Biochemist: A phenylalanine exposed among glutamates and polar side chains gives this site its character. It lies on a helix of the target, a regulatory protein zeste from the aphid Macrosiphum euphorbiae, and an antibody Fv is modelled against it. The two sequences come first.
Target, possibly one domain of the protein: MNPPKKFKGKSVTFEQKQTLVSFKQEHPELHKGKFSPSFTSKHSKDLWTQISNELNSIVGATKDPSKWKKCWIDLKSNTKSKSAEIKKNSGKTGGGMNESEELEDLENQILVII
Starting antibody, heavy chain (HC) then light chain (LC), each numbered sequentially: VH: DVQLQESGPSLVKPSQTLSLTCSVTGDSLRVFIWSWIRKFPGNRLEYMGFVFNKRFTSYNPSLKSRISITRDTSKNQYYLDLNSVTTEDTATYYCANNPREYWGQGTLVTVSA VL: DIVLTQSPATLSVTPGNSVSLSCRASQSEDEQAHWYQQKSHESPRLLIKYVWERASGIPSRFSGSGSGTDFTLSINSVETEDFGMYFCQQKGEQPLTFGGGTKLEIK
What does the site look like, and how far can the answers be trusted?

Structural biologist: Everything here, poses and verdicts alike, is a model's computed opinion of the interface; none of it is a laboratory measurement. The phenylalanine is target Phe23. In the starting pose HC Phe32 and HC Phe52 cover it, while HC Phe50 rests on target Ile58. Target Glu15, Glu26 and Glu54 add negative charge nearby, and Lys8 and Lys10 add positive charge. LC Lys91 reaches the loop after the helix, around target Asn56 to Thr62.

Biochemist: HC Val31 is in CDR-H1, at the edge of the helix contact. Is the V31G variant a stronger or weaker binder than the incumbent, which for now is the starting design?

Structural biologist: Weaker, by a large predicted margin, so the starting design stays. Val31 only grazes target Glu54, and the glycine variant has no dependable pose to compare. Glycine removes the side chain altogether, but so slight a contact doesn't explain so large a drop.

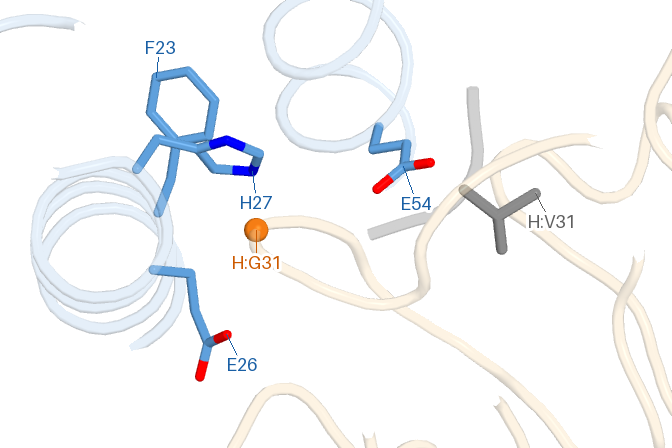
Close-up of HC V31G laid onto the earlier design's pose, with target Phe23, Glu26, His27 and Glu54 in blue, the old side chain gray and the new one orange. The close-ups each come from a single predicted structure, whose polar contacts are dashed; a bond that most other predictions lack is treated as absent in the text.

Biochemist: In CDR-H2, HC Phe50 sits against target Ile58. Relative to the incumbent, would F50Y be expected to raise or lower binding to the target?

Structural biologist: Lower it, most likely, and the starting design remains the incumbent. Phe50 makes a greasy contact with Ile58; with tyrosine, the model doesn't settle on a trustworthy placement. The only chemical difference is a hydroxyl, so a plausible inference is that added polarity is unwelcome beside Ile58.

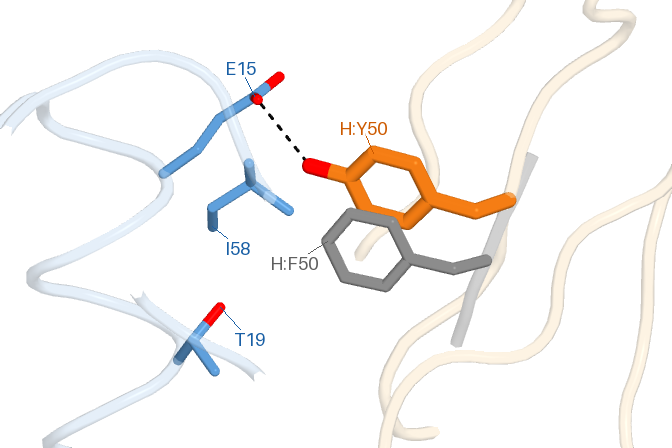
Close-up of HC F50Y with target Glu15, Thr19 and Ile58.

Biochemist: Next is a pair: F56V in HC CDR-H2, near target Glu15 and Gln18, and Q94S in LC CDR-L3, near target Val59. Is the F56V/Q94S variant predicted to bind the target more strongly?

Structural biologist: Yes, it appears to bind far more strongly, and it becomes the incumbent. Yet the contacts shrink. HC Phe56 touches both Glu15 and Gln18, whereas Val56 keeps only Gln18. LC Ser94 is left with a faint touch on Val59, and LC Lys91 loses its contacts with Ile58. The contact list doesn't account for the gain, and the two substitutions can't be given separate credit.

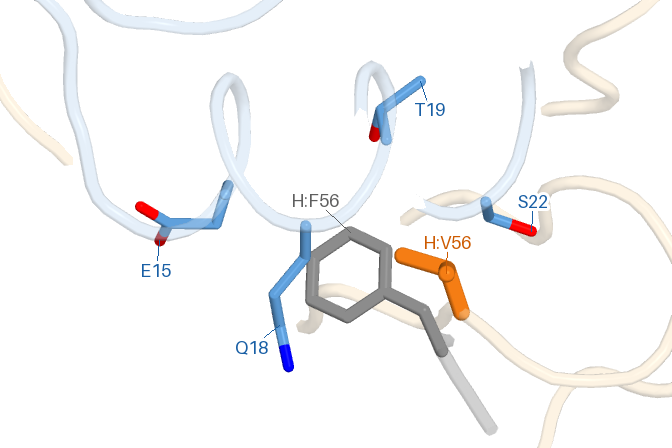
Close-up of HC F56V with target Glu15, Gln18, Thr19 and Ser22.

Biochemist: With Val56 and Ser94 in place, two HC substitutions arrive together: F32R in CDR-H1, by target Glu54, and N53Y in CDR-H2, by target Ser22. Is the F32R/N53Y variant a stronger or weaker binder than the incumbent?

Structural biologist: Stronger, by prediction, so both substitutions are carried forward. Phe32 covers target His27, Gln50, Ile51 and Glu54; Arg32 merely brushes Glu54. Asn53 hydrogen-bonds to Ser22, while Tyr53 lies against Ser22 and Glu26 and hydrogen-bonds to His27. HC Val31 also moves onto Phe23, Gln50 and Ile51. The larger, aromatic Tyr53 may help by reaching more of the helix, but this pair alone can't show which change matters.

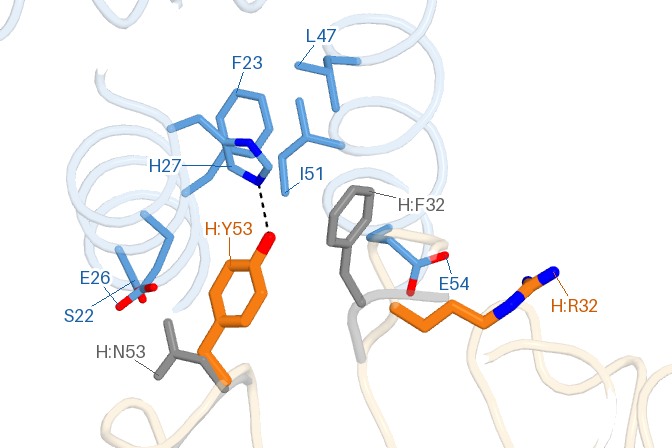
Close-up of HC F32R and N53Y with target Ser22, Phe23, Glu26, His27, Leu47, Ile51 and Glu54.

Biochemist: Now I33N in HC CDR-H1, facing target Glu54 and Ile58, with F52H in CDR-H2, over target Phe23. Relative to the incumbent, would I33N/F52H be expected to raise or lower binding?

Structural biologist: Lower it, most likely, and by a lot; the incumbent stands. Ile33 packs against Glu54 and Ile58, and Phe52 against Thr19, Ser22, Phe23 and Ile51. Asn33 and His52 keep only glancing contacts, and the whole pose shifts. Replacing two greasy side chains with more polar ones probably weakens the hydrophobic center, though the shares of the two can't be separated.

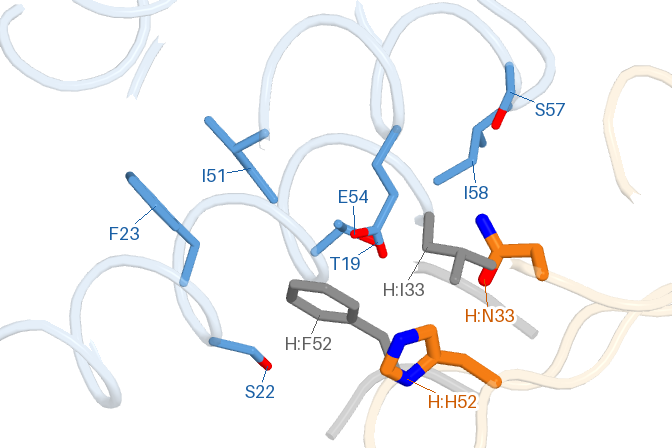
Close-up of HC I33N and F52H with target Thr19, Ser22, Phe23, Ile51, Glu54, Ser57 and Ile58.

Biochemist: One substitution returns HC position 32 to its original residue, R32F, and the other is W52S in LC CDR-L2, by target Pro4. Is the R32F/W52S variant predicted to bind more strongly?

Structural biologist: No, it appears to bind far more weakly, so Arg32 and Trp52 stay. Phe32 does regain Gln50, Ile51 and Glu54, including a hydrogen bond from its own backbone to Glu54. LC Ser52, however, loses the Trp52 contact with Pro4, and LC Leu96 leaves Val59. Losing a large aromatic side chain on the light chain may contribute, but the pair doesn't isolate it.

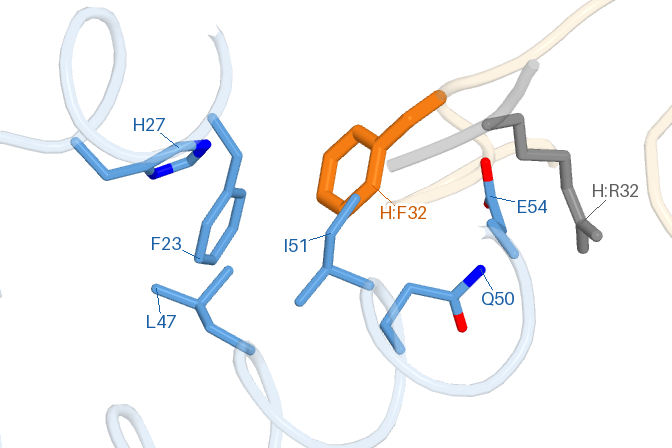
Close-up of HC R32F with target Phe23, His27, Leu47, Gln50, Ile51 and Glu54.

Biochemist: HC Phe52 comes up again, as F52L, together with R100N in HC CDR-H3, close to target Ser57. Is the F52L/R100N variant a stronger or weaker binder than the incumbent?

Structural biologist: Weaker, again by a large predicted margin, and the incumbent is unchanged. Phe52 spans Thr19, Ser22, Phe23 and Ile51, while Arg100 just touches Ser57. The variant yields no reliable pose, so its contacts can't be compared and neither substitution can be singled out.

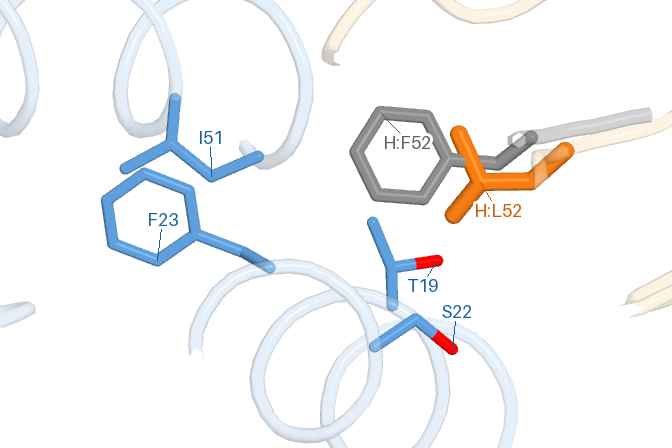
Close-up of HC F52L with target Thr19, Ser22, Phe23 and Ile51.

Biochemist: Y53T shortens the HC residue beside target Ser22 and Glu26, and E93S removes a charge from LC CDR-L3 near target Val59. Would Y53T/E93S be expected to raise or lower binding?

Structural biologist: Lower it, most likely, so the incumbent holds. Thr53 hydrogen-bonds to Ser22 but gives up Tyr53's contact with Glu26 and its hydrogen bond to His27. LC residue 93 has only faint contacts either way. HC Arg32 gains a salt bridge with Glu54, which evidently isn't enough to compensate in the model. The smaller side chain at 53 is a likely cause, still unproven from this pair.

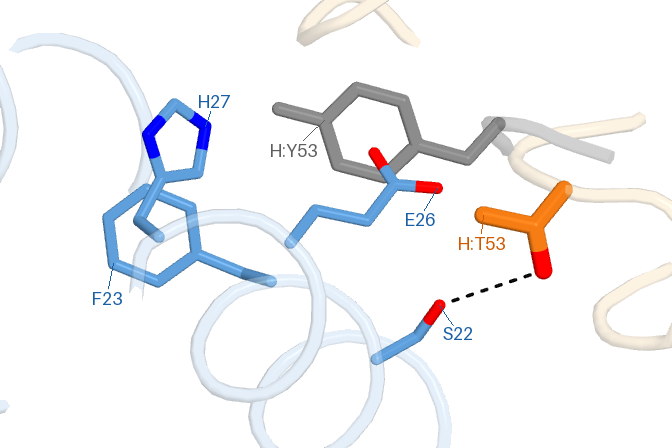
Close-up of HC Y53T, from the variant that also carries LC E93S, with target Ser22, Phe23, Glu26 and His27.

Biochemist: Position 52 is tried in both chains' neighborhoods at once: HC F52V, over target Phe23, and LC Y50S, beside target Asn56 and Thr62. Is the F52V/Y50S variant predicted to bind more strongly?

Structural biologist: No, it appears comparable, and the incumbent is kept. HC Val52 holds only Thr19 of the Phe52 contacts, and LC Ser50 only grazes Thr62, where Tyr50 also meets Phe7 and Asn56. Meanwhile HC Arg32 packs on Phe23, hydrogen-bonds to Gln50 and forms a salt bridge with Glu54. Those new polar and charged contacts may offset the losses.

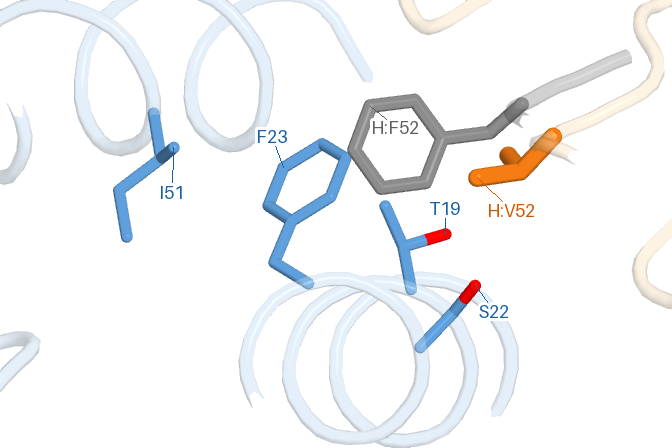
Close-up of HC F52V with target Thr19, Ser22, Phe23 and Ile51.

Biochemist: Two neighbors in HC CDR-H2 change together: T57S, near target Gln18, and S58D, next to target Glu15. Is the T57S/S58D variant a stronger or weaker binder than the incumbent?

Structural biologist: Weaker, by prediction, and the incumbent remains. Ser58 hydrogen-bonds to Glu15; Asp58 instead places a second negative charge near it. Repulsion is the likely reason, although Ser57 also loses Thr57's slight contact with Gln18.

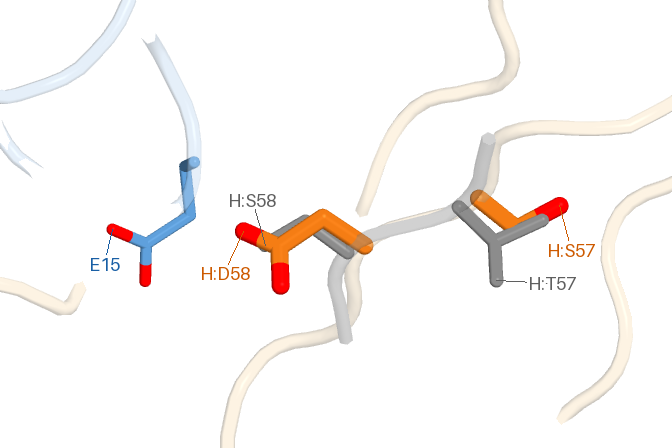
Close-up of HC S58D and T57S with target Glu15.

Biochemist: HC Y53T now appears by itself. Relative to the incumbent, would it be expected to raise or lower binding?

Structural biologist: Lower it, most likely, so Tyr53 stays. Thr53 again keeps a hydrogen bond to Ser22 and loses Glu26 and His27. HC Arg32 again gains its salt bridge with Glu54, but HC Val31 lets go of Phe23 and Ile51. With no partner substitution, the loss belongs to position 53, and the smaller, non-aromatic side chain probably covers too little.

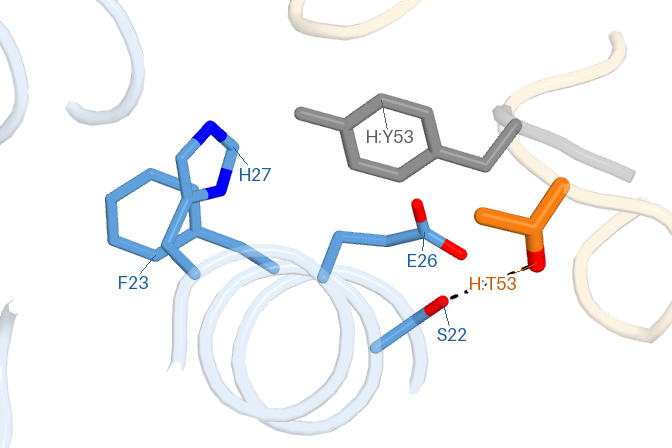
Close-up of HC Y53T alone with target Ser22, Phe23, Glu26 and His27.

Biochemist: S58D returns beside target Glu15, this time with I33M in HC CDR-H1, near target Glu54 and Ile58. Is the I33M/S58D variant predicted to bind more strongly?

Structural biologist: No, it appears to bind more weakly, and the incumbent stays put. Met33 keeps Ile33's contacts with Glu54 and Ile58 and adds Thr19, so its contacts give no obvious reason for a loss. Asp58 once more sets like charge against Glu15, the likelier culprit, though the pairing leaves some doubt.

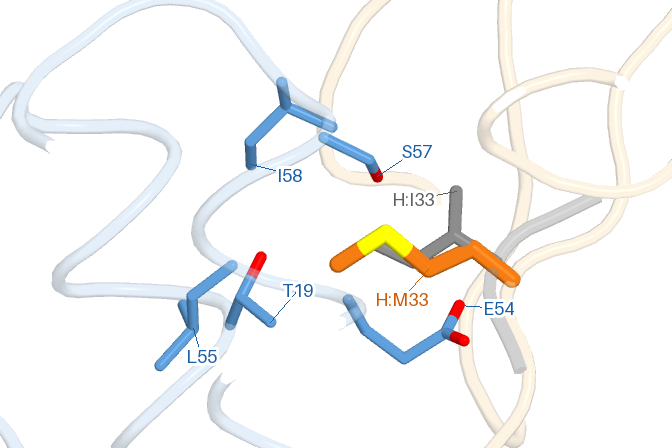
Close-up of HC I33M with target Thr19, Glu54, Leu55, Ser57 and Ile58.

Biochemist: Also in HC CDR-H2, F50V trims the side chain on target Ile58, and S58N puts a neutral amide near target Glu15. Is the F50V/S58N variant a stronger or weaker binder than the incumbent?

Structural biologist: Weaker, by a large predicted margin; Phe50 and Ser58 are retained. The variant has no dependable pose, so the fate of the Ile58 and Glu15 contacts is unknown. Valine is greasy but smaller than phenylalanine, so lost bulk may matter, but Asn58 could share the blame.

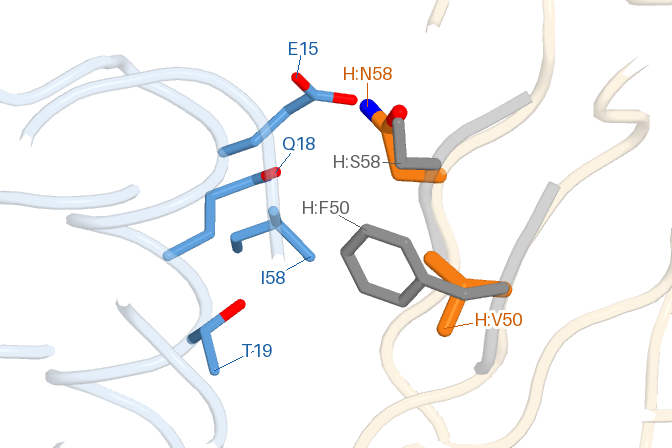
Close-up of HC S58N and F50V laid onto the earlier design's pose, with target Glu15, Gln18, Thr19 and Ile58.

Biochemist: HC V31G is tested again, now in the changed surroundings, where Val31 packs on target Phe23, Gln50 and Ile51. Would it be expected to raise or lower binding?

Structural biologist: Neither; it would likely leave binding unchanged, so Val31 remains. Gly31 loses the side-chain packing but keeps its backbone hydrogen bond to Gln50. New salt bridges appear elsewhere: HC Arg30 with Glu26, and LC Glu31 and Glu93 with Lys10. These may balance the loss. The same substitution is predicted to be far worse in the starting design, so its effect depends on context.

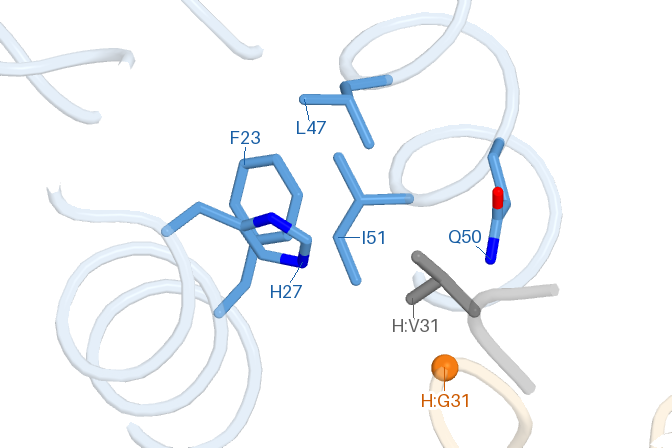
Close-up of HC V31G in the later design with target Phe23, His27, Leu47, Gln50 and Ile51.

Biochemist: In HC CDR-H3, P99S alters a residue that just reaches target Ser57. Is the P99S variant predicted to bind more strongly?

Structural biologist: Yes, it appears to bind more strongly, and Ser99 joins the incumbent. Its own contact with Ser57 stays slight. The differences are around it: HC Asn98 hydrogen-bonds to the backbone of Ser57, and LC Glu31 and Glu93 form salt bridges with Lys10. Against that, HC Ser58 loses its hydrogen bond to Glu15, and LC Tyr50 and Leu96 each lose a contact. The new polar and charged contacts plausibly outweigh those losses.

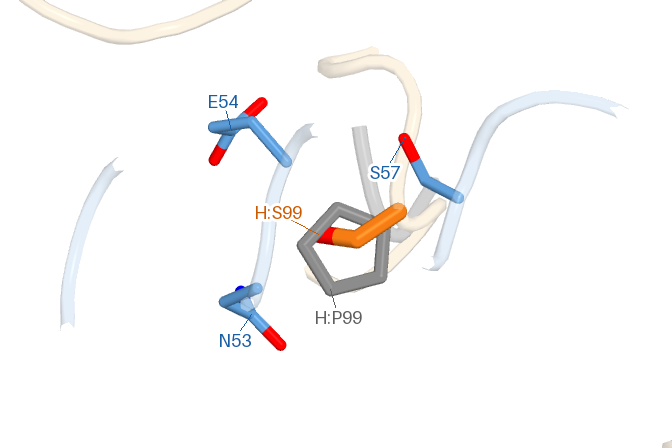
Close-up of HC P99S with target Asn53, Glu54 and Ser57.

Biochemist: LC Gln32, in CDR-L1, lies near target Thr62 and the lysines. Is the Q32D variant a stronger or weaker binder than the incumbent?

Structural biologist: Neither, about on par with it by prediction, so Gln32 stays. Asp32 forms a salt bridge with Lys8, but LC Glu93 loses its own with Lys10. One charge pairing seems to be exchanged for another.

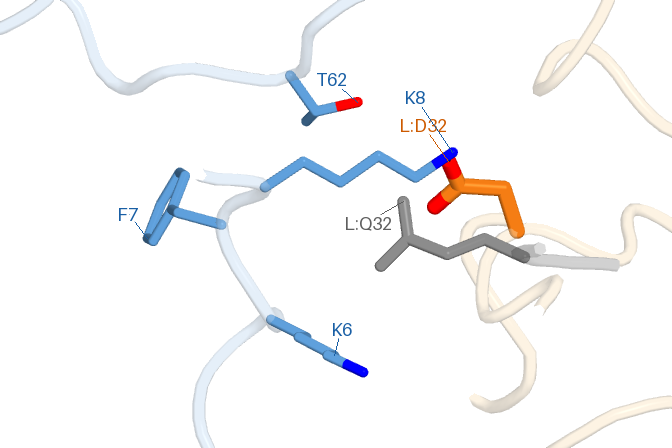
Close-up of LC Q32D with target Lys6, Phe7, Lys8 and Thr62.

Biochemist: F50D puts a charge on the HC residue facing target Ile58, while S99F places a large aromatic near target Ser57. Relative to the incumbent, would F50D/S99F be expected to raise or lower binding?

Structural biologist: Lower it, most likely, and by a lot; the incumbent is unchanged. Asp50 has no lasting contact with the target, and although Phe99 packs on Asn56 and Ser57, the pose shifts. HC Asn98 trades the Ser57 backbone for Glu54, and LC Glu31 loses Lys10. A charge is a poor match for greasy Ile58, which is a likely factor, but Phe99 may contribute.

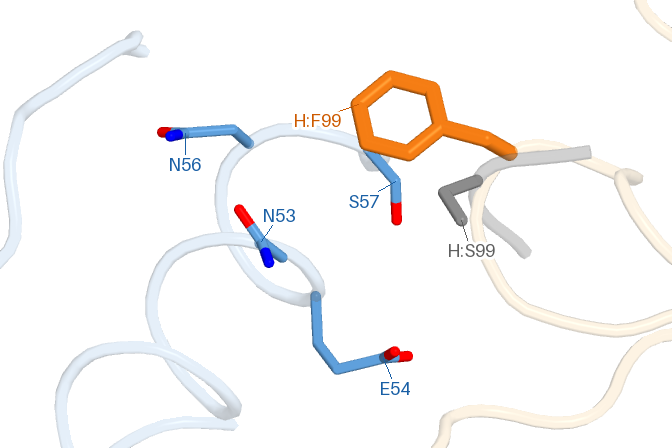
Close-up of HC S99F with target Asn53, Glu54, Asn56 and Ser57.

Biochemist: Which design stands at the end, and how does it compare with the start?

Structural biologist: The incumbent carrying HC F32R, N53Y, F56V and P99S with LC Q94S is the overall best, and it is predicted to bind far more strongly than the starting design.
Final antibody, heavy chain then light chain: VH: DVQLQESGPSLVKPSQTLSLTCSVTGDSLRVRIWSWIRKFPGNRLEYMGFVFYKRVTSYNPSLKSRISITRDTSKNQYYLDLNSVTTEDTATYYCANNSREYWGQGTLVTVSA VL: DIVLTQSPATLSVTPGNSVSLSCRASQSEDEQAHWYQQKSHESPRLLIKYVWERASGIPSRFSGSGSGTDFTLSINSVETEDFGMYFCQQKGESPLTFGGGTKLEIK

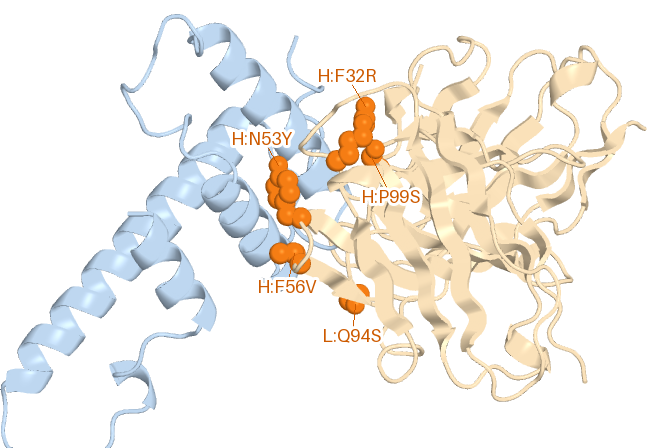
The whole final complex, target pale blue and binder pale orange, with the side chains that differ from the start shown as orange spheres.

Biochemist: What, then, does this target want from a binder?

Structural biologist: The predictions favor a greasy heavy-chain center with polar and charged contacts around it. At HC 50, keep phenylalanine on target Ile58: tyrosine alone is predicted to be worse, and the variants with valine or aspartate fare far worse, each alongside another substitution. At HC 53, tyrosine is the best-supported choice, since threonine alone is weaker; it reaches Phe23, Glu26 and His27 in the final pose.

At HC 58, a small neutral serine suits the space by Glu15. Avoid aspartate there, as both variants carrying it are predicted to be weaker; asparagine is unresolved. Isoleucine at HC 33 looks sound against Glu54 and Ile58, but its alternatives were never separated from their partners. HC 52 is less clear: phenylalanine covers Phe23 well, the histidine and leucine variants fare far worse, yet the valine variant is on par, all in pairs.

Arginine at HC 32 can pair with Glu54, and valine at HC 56 and serine at LC 94 belong to a much improved variant, but none has individual proof. Serine is favored over proline at HC 99. HC 31 depends on its surroundings, and LC 32 tolerates either glutamine or aspartate.

On the light chain, Lys91 holds the loop from Asn56 to Thr62, and Glu31 and Glu93 pair with Lys10. Those roles are read from the final pose; no substitution tests Lys91 or Glu31, and Glu93 changes only alongside Tyr53. The safest guidance is to match grease to Ile58 and Phe23, put an aromatic beside His27, and keep negative charge away from Glu15.